# Antibody substitutions against a RelE/ParE family toxin

The target is a bacterial type II toxin-antitoxin system RelE/ParE family toxin.

Target sequence: MRTHKLKILTSAQRELEEIALVHLGLVGPDSARNITDKSLESLERLKTFPLSGSIPRDRVIREAGYRYVISGKYIGVYRLIGNTVFVYHIVHGATDYPRLLKDLENTPE

Starting antibody Fv, with the heavy chain (HC) and light chain (LC) each numbered sequentially: VH: EVQLVQSGAEVKKPGSSVKVSCKASGGTSSIPAISWVRQAPGQGLEWMGGIDTVRGTTNYAQKFQGRVTITADESTSTAYMELSSLRSEDTAVYYCARPLAYEPYSLDSWGQGTLVTVSS VL: NFMLTQPHSVSESPGKTVTISCTRSSGSISSSYVYWYQQRPGSAPTTVIYRASILMSGVPDRFSGSIDSSSNSASLTISGLKTEDEADYYCQSHDKSLNTLVFGGGTKLTVL

The two are predicted to dock like this:
Amino acid sequence: MRTHKLKILTSAQRELEEIALVHLGLVGPDSARNITDKSLESLERLKTFPLSGSIPRDRVIREAGYRYVISGKYIGVYRLIGNTVFVYHIVHGATDYPRLLKDLENTPE
Amino acid sequence: EVQLVQSGAEVKKPGSSVKVSCKASGGTSSIPAISWVRQAPGQGLEWMGGIDTVRGTTNYAQKFQGRVTITADESTSTAYMELSSLRSEDTAVYYCARPLAYEPYSLDSWGQGTLVTVSS
Amino acid sequence: NFMLTQPHSVSESPGKTVTISCTRSSGSISSSYVYWYQQRPGSAPTTVIYRASILMSGVPDRFSGSIDSSSNSASLTISGLKTEDEADYYCQSHDKSLNTLVFGGGTKLTVL
Repeated sequence: MRTHKLKILTSAQRELEEIALVHLGLVGPDSARNITDKSLESLERLKTFPLSGSIPRDRVIREAGYRYVISGKYIGVYRLIGNTVFVYHIVHGATDYPRLLKDLENTPE
Repeated sequence: EVQLVQSGAEVKKPGSSVKVSCKASGGTSSIPAISWVRQAPGQGLEWMGGIDTVRGTTNYAQKFQGRVTITADESTSTAYMELSSLRSEDTAVYYCARPLAYEPYSLDSWGQGTLVTVSS
Repeated sequence: NFMLTQPHSVSESPGKTVTISCTRSSGSISSSYVYWYQQRPGSAPTTVIYRASILMSGVPDRFSGSIDSSSNSASLTISGLKTEDEADYYCQSHDKSLNTLVFGGGTKLTVL
């Protein structure tokens, strides 16, 4: 069966870890696990349906091919390049992620 | 970025004990969990045990139960593994490793390894 | 409790594809996540794949992971083999009943 590869970039990995640590400190390990599992589940569905995420309103980011998925209060920002879904950010939904992506393009890894 | 730095190589006699340290530094230096994994020369990876500092629990592989003690000092961000009643078969590189916070059964960041040589 | 069985060694030519299997002896391979590690000579292991199929940052796209429930196994597949892929590869999973981590025996990949 054809599926896409899923790669969580270092920026998103750190952000997901920070989310887990915040929930661990404020609520406990079950909350931390539940929040992070739901975020990863929403991203794993992209392996089969990579274009199912929402399209950003920001023109530059939209034209660069970025999309996002929503999991509770968090969003995962990704782009399909070739056969691989690259996850760039996992952040609170109120975050100005278009700015984060534009900063990334100007200071490549 | 969190880095795990282990204590230096040791040469031990049979019947003695060794205590290896593993200090987290950089990034967020909190250590919610640490595992210890060893590798004898030319052999595979072998999980020895781990500590969960949030719950205050330890788990050990059955093979090492009774000989291994894993502890942590959160004030110094340092974990320790002590292996007693050493034999020549315990000659190995000993690694500490930290899981991803959201994947407690993974091993993401690894220390550089500590060679322990047991010889008479 | 269970064991994870890997082939002792595999070899293949540059540019070809190799698959390294990881078979679980009892209980379902899908009951716990599978992780893959690469270890080059003289170095600590590094994570290649987590949750059976998610690539770690910095891992080339030619790496992939999968699960085959019918054979009760996980697989690491490397396409377009390069000489730099020559390493030992380990699978690992969690034993829920003992709350322990279990490694496969490891596979030496030779690129000839």

Every structure here is a prediction, and every statement about binding is drawn from those predictions rather than from measurement.

## HC R98H + LC S53E

What happens when histidine replaces an arginine and glutamate replaces a serine?

This design is expected to be a much weaker binder than the start. Originally, HC R98 forms a salt bridge with target E17, and LC S53 hydrogen-bonds to target K47. Histidine is shorter than arginine and mostly neutral, so it probably gives up the bridge, but the new complex is too uncertain to show this.

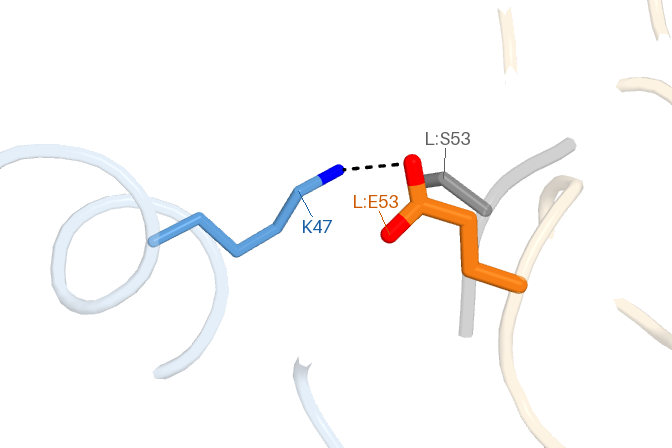
LC S53E is shown beside target K47, with the old side chain in gray, the new one in orange and the target residue in blue. The close-ups each come from a single predicted structure, whose polar contacts are dashed; the description keeps to bonds found in a majority of the models.

## LC L55Q + LC H94Y

How does the light chain fare with glutamine in CDR-L2 and tyrosine in CDR-L3?

The prediction is for a much weaker binder, so the start is kept. LC L55 pairs its backbone with target L6 and rests against target K7, while LC H94 has no consistent contact. Glutamine may support that strand pairing less well, although the variant cannot be placed reliably and either substitution could be responsible.

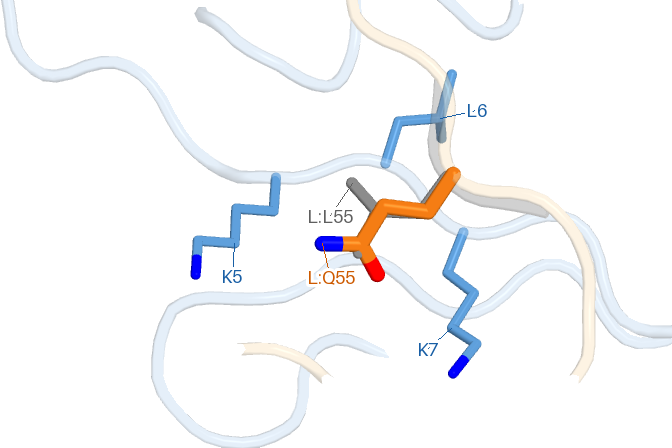
LC L55Q is shown with target K5, L6 and K7.

## HC Y102D + LC S57T

What follows from exchanging a tyrosine for aspartate and a serine for threonine?

A much weaker binder than the start is expected. HC Y102 lies against target Q13, L16, E17, T36 and L40, a largely helical surface that a small, charged aspartate is unlikely to cover. LC S57 touches target L9 and hydrogen-bonds to T10, where threonine's extra methyl might crowd. No dependable arrangement emerges to test either idea.

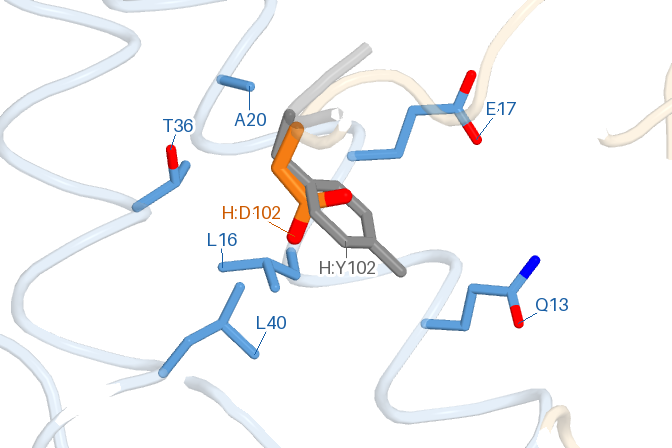
HC Y102D is laid onto the earlier design's pose, among target Q13, L16, E17, A20, T36 and L40.

## LC R51V + LC S57I

What do two branched, nonpolar side chains do in CDR-L2?

They are expected to make a weaker binder, and neither is kept. LC R51 bridges to target D37 and E44 and leans on L40. Valine cannot pair with those acids, and isoleucine lacks the hydroxyl that LC S57 offers near target T10. Lost polar contacts are a plausible cause, though the new binding geometry is unresolved.

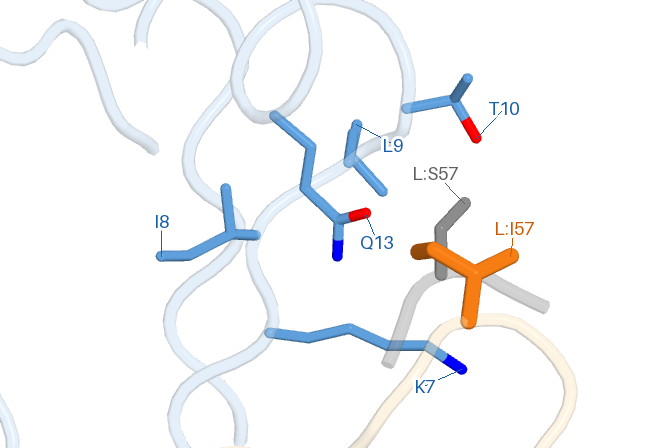
LC S57I appears with target K7, I8, L9, T10 and Q13.

## HC Y105W + LC I54T

How does a larger ring in CDR-H3 combine with threonine in CDR-L2?

Relative to the start, this is expected to be a far weaker binder. HC Y105 only grazes target R33, whereas LC I54 nestles against target L6, I8 and E44. Threonine would bring less nonpolar surface to that patch. Without a trustworthy model of the variant, the tryptophan remains a suspect too.

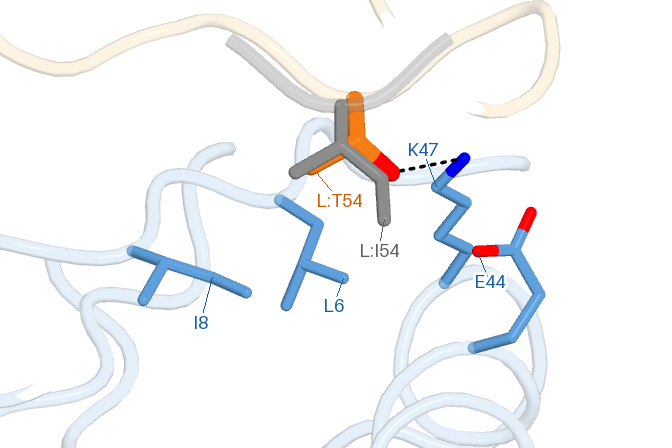
LC I54T is shown among target L6, I8, E44 and K47.

## HC L100D + HC E103D

What is the effect of placing two aspartates in CDR-H3?

The design is expected to be a much weaker binder, and the start stays in place. HC L100 just brushes target Q13, as HC E103 does target L40, so the old contacts do not explain the drop. The loop's shape or charge may matter, but the variant's position on the target is unclear.

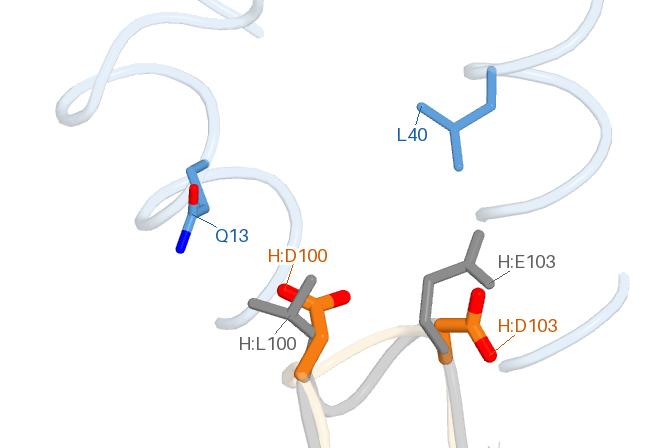
HC L100D + HC E103D is laid onto the earlier design's pose, beside target Q13 and L40.

## HC R98Y + LC S57Y

What if an arginine and a serine both become tyrosine?

The expected result is a far weaker binder than the start. Tyrosine cannot reproduce the salt bridge from HC R98 to target E17, and its ring may be too bulky where LC S57 meets target L9 and T10. Both explanations rest on the old contacts, since the prediction settles on no clear complex.

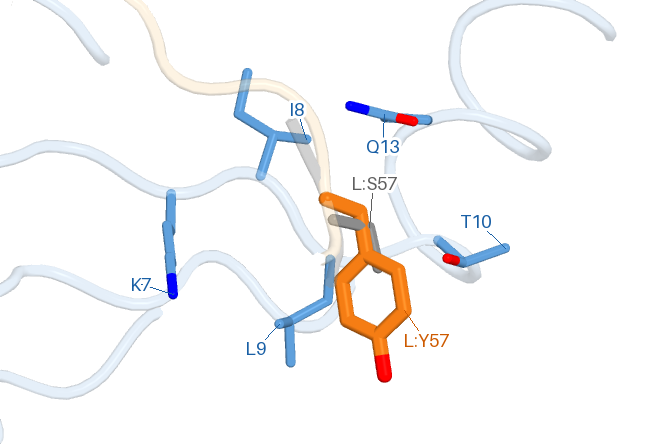
LC S57Y is shown with target K7, I8, L9, T10 and Q13.

## HC A101I + LC A52S

What comes of turning one alanine into isoleucine and another into serine?

This design is expected to be a stronger binder, and it becomes the best design so far. HC I101 touches target E17 and L21 just as the alanine does, perhaps covering that helix more fully. LC position 52 has no persistent target contact with either residue, though an indirect contribution is possible. The gain comes even though HC E103 now sits near the like-charged target D37.

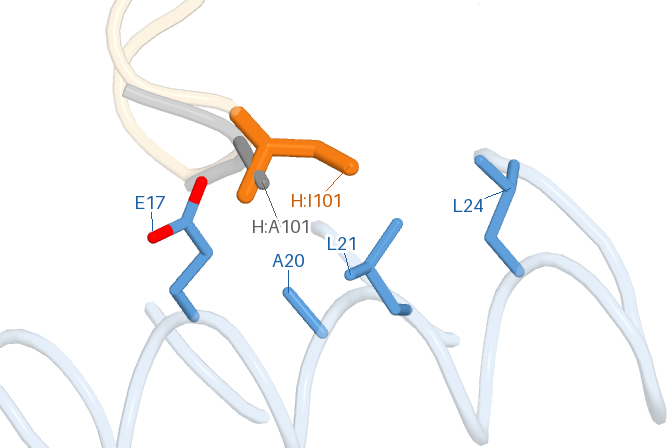
HC A101I is shown against target E17, A20, L21 and L24.

## HC V54I + LC Y50W

How does the interface respond to a longer aliphatic side chain and a broader aromatic one?

A stronger binder is expected, so both substitutions are carried forward. In the framework, LC Y50 scarcely reaches target I8, while W50 lies against both I8 and L40, linking a target strand and helix. HC I54 keeps valine's contact with target L24 but not with P29.

Elsewhere, HC Y102 leaves target L40, and LC D61 trades a hydrogen bond to target T84 for a salt bridge with K7. Fuller nonpolar packing by tryptophan is a reasonable explanation, but the two substitutions are not tested separately.

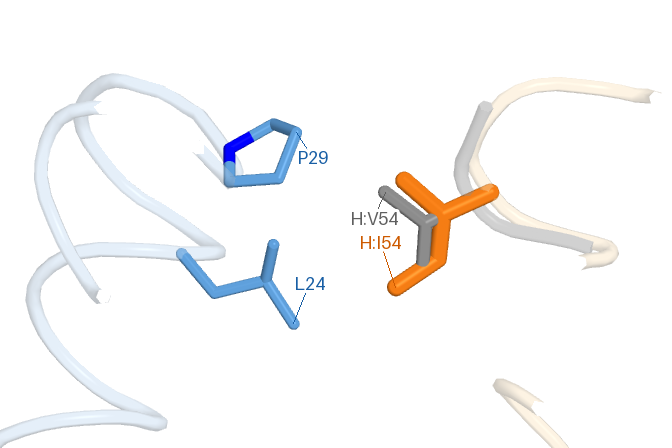
HC V54I appears beside target L24 and P29.

## LC S53W + LC L55Y

What do two new aromatic rings in CDR-L2 bring?

The pair is expected to give a weaker binder than the best design so far. LC W53 replaces serine's hydrogen bond to target K47 with packing against L6, E44 and K47. LC Y55 shifts from target K7 to K5 and adds backbone pairing with I8. Other contacts appear too, but LC R51 and LC I54 both lose target E44, which may outweigh the additions.

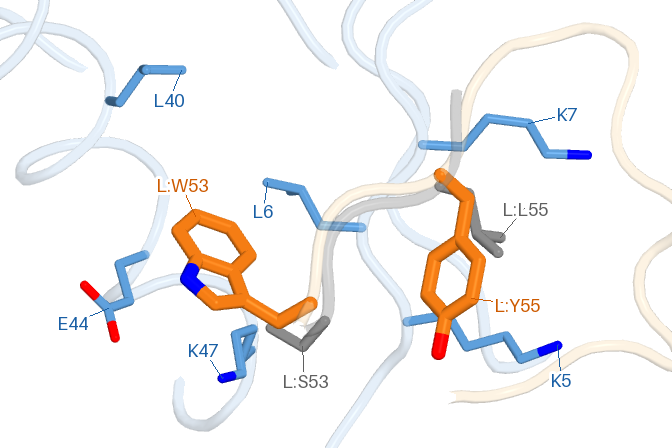
LC S53W + LC L55Y is shown with target K5, L6, K7, L40, E44 and K47.

## HC I54Y + LC I54L

What happens when each chain exchanges its isoleucine at position 54?

The outcome is an expected weaker binder, and both isoleucines stay. HC Y54 reaches target P29 as well as L24. LC L54 holds target L6 and E44 but loses I8, and the bridge from LC D61 to target K7 disappears. Leucine's different branching may fit the strand less well, although the tyrosine could also contribute.

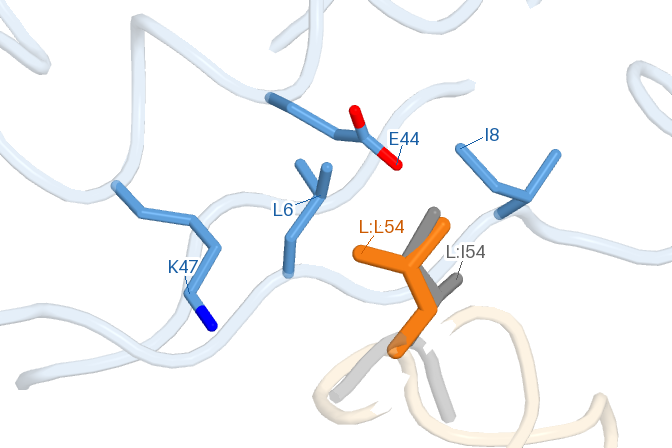
LC I54L is shown among target L6, I8, E44 and K47.

## HC P104W + LC W50Y

What if CDR-H3 takes a tryptophan while LC position 50 returns to tyrosine?

Against the best design so far, this is expected to be a much weaker binder. HC P104 rests on target R33, which the tryptophan only skims. LC Y50 loses target L40 and hardly meets I8. Contacts return between HC Y102 and target L40 and between LC D61 and target T84, apparently without compensating. Removing proline may also loosen the loop.

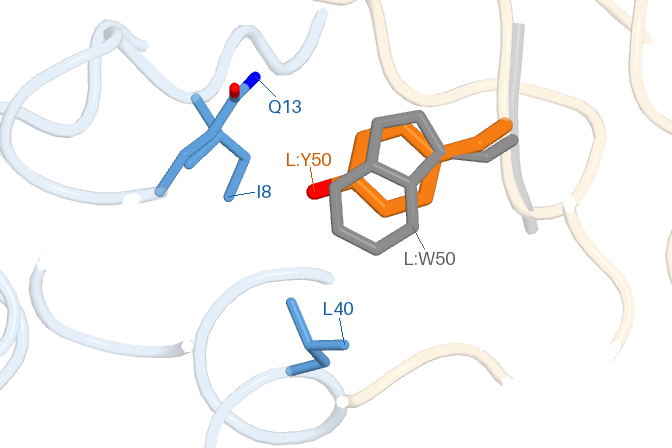
LC W50Y is shown with target I8, Q13 and L40.

## LC L55Q + LC S57R

How do two long, polar side chains behave beside the target's strand?

They are expected to yield a weaker binder and are set aside. Both positions leave their partners in the target's L6 to T10 stretch and make backbone hydrogen bonds with target Q13, while LC R57 also bridges to target E17. LC W50 loses target I8, and LC V59 loses its backbone bond to target K7. The new helix contacts seem a poor exchange for the strand.

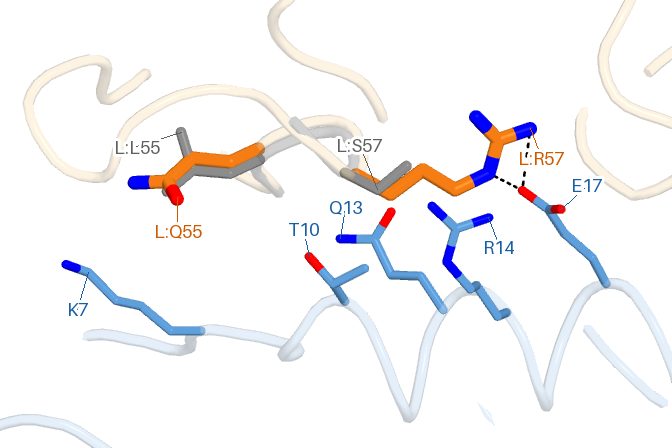
LC L55Q + LC S57R is shown with the old binder laid onto the new pose, near target K7, T10, Q13, R14 and E17.

## LC S53E

What does this glutamate do on its own?

Alone, it is expected to make a weaker binder, so serine is retained. The hydrogen bond from LC S53 to target K47 becomes a salt bridge, which does not by itself explain the loss. The cost of stripping water from a carboxylate, or repulsion from nearby target E44, might exceed the benefit.

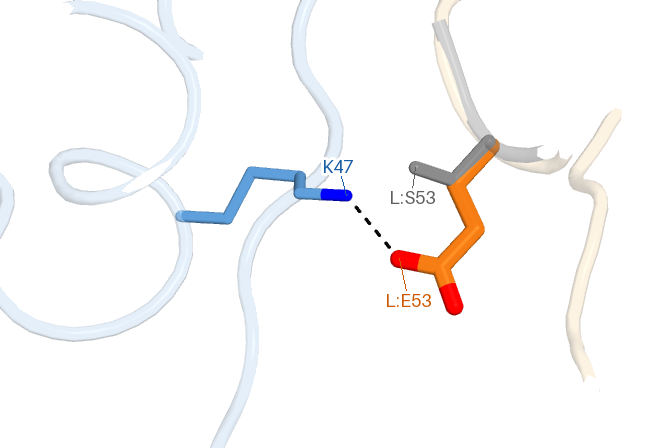
LC S53E is shown next to target K47.

## HC P104W + LC I54Y

What results when aromatic rings replace a proline and an isoleucine?

A far weaker binder than the best design so far is expected. HC W104 leaves target R33 and only glances off L24. LC Y54 keeps target L6 and I8, adds L40, and hydrogen-bonds to E44 and the L40 backbone, while LC R51 loses its bridge to target E44. Both designs containing HC P104W fall sharply, which casts suspicion on it without isolating it.

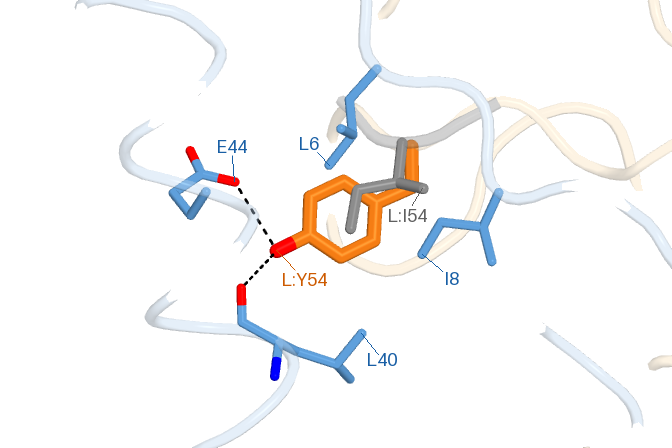
LC I54Y appears among target L6, I8, L40 and E44.

## HC Y105E

What changes when a CDR-H3 tyrosine becomes glutamate?

This design is expected to be a stronger binder, and the substitution is kept. In the preceding best design, HC Y105 has no lasting target contact, whereas E105 forms a salt bridge with target R33. The loop also rearranges: HC L100 settles on target Q13, HC I101 moves from target E17 and L21 to L16 and A20, and HC Y102 leaves target L16. The benefit may come from the charge pair, the repacking or both.

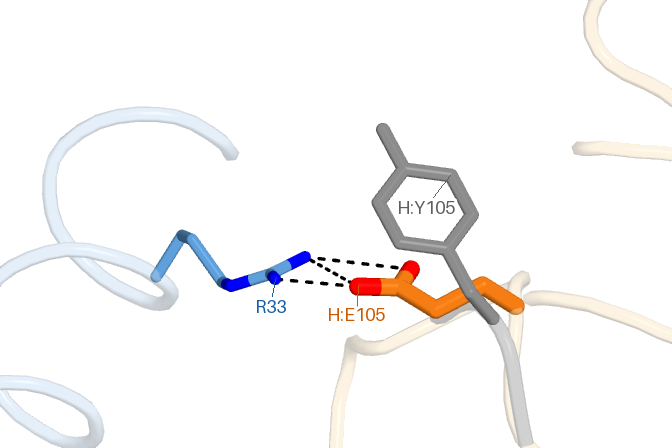
HC Y105E is shown beside target R33.

## HC V54I + HC A101I + HC Y105E + LC Y50W + LC A52S

The best design overall carries these substitutions. It is expected to be a much stronger binder than the start, and its interface is predicted with confidence.

Final sequence: VH: EVQLVQSGAEVKKPGSSVKVSCKASGGTSSIPAISWVRQAPGQGLEWMGGIDTIRGTTNYAQKFQGRVTITADESTSTAYMELSSLRSEDTAVYYCARPLIYEPESLDSWGQGTLVTVSS VL: NFMLTQPHSVSESPGKTVTISCTRSSGSISSSYVYWYQQRPGSAPTTVIWRSSILMSGVPDRFSGSIDSSSNSASLTISGLKTEDEADYYCQSHDKSLNTLVFGGGTKLTVL

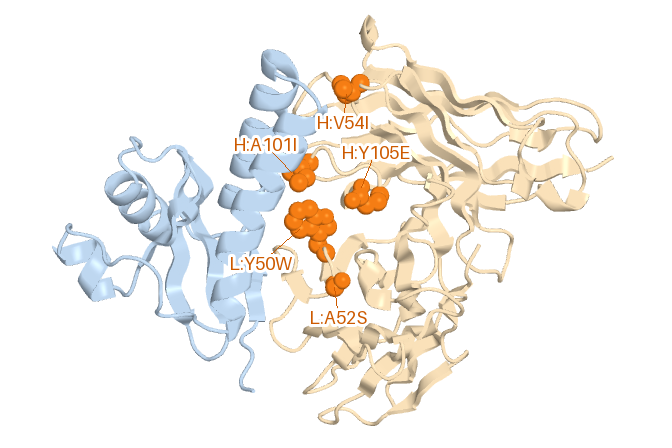
The whole final complex is shown with the target in pale blue, the binder in pale orange and the side chains that differ from the start as orange spheres.

## What this target wants from a binder

The predictions favor a light chain that runs along target K5 to T10. LC L55 and a small, hydroxyl-bearing LC S57 pair with its backbone, supported by LC V59 and the acidic LC D61. Nonpolar side chains cover target L6, I8 and L40, with isoleucine at LC 54 and tryptophan at LC 50. A neutral LC S53 suits target K47.

On the helices, the favored design sets HC I101 against target L16, A20 and T36, with HC I54 and the aromatic HC Y102 ending up on target L24 and P29. Opposite charges surround this packing: HC E1 with target R14, HC R55 with target D30, HC R98 with target E17, HC E105 with target R33, and LC R51 with target D37.

The predictions disfavor glutamate at LC 53. Paired substitutions, which are less conclusive, also argue against replacing HC R98, HC P104, LC R51, LC I54, LC L55 or LC S57, and against aspartate at HC 100, 102 or 103. An added contact does not guarantee a predicted gain, particularly when it comes at the expense of strand pairing or an existing salt bridge.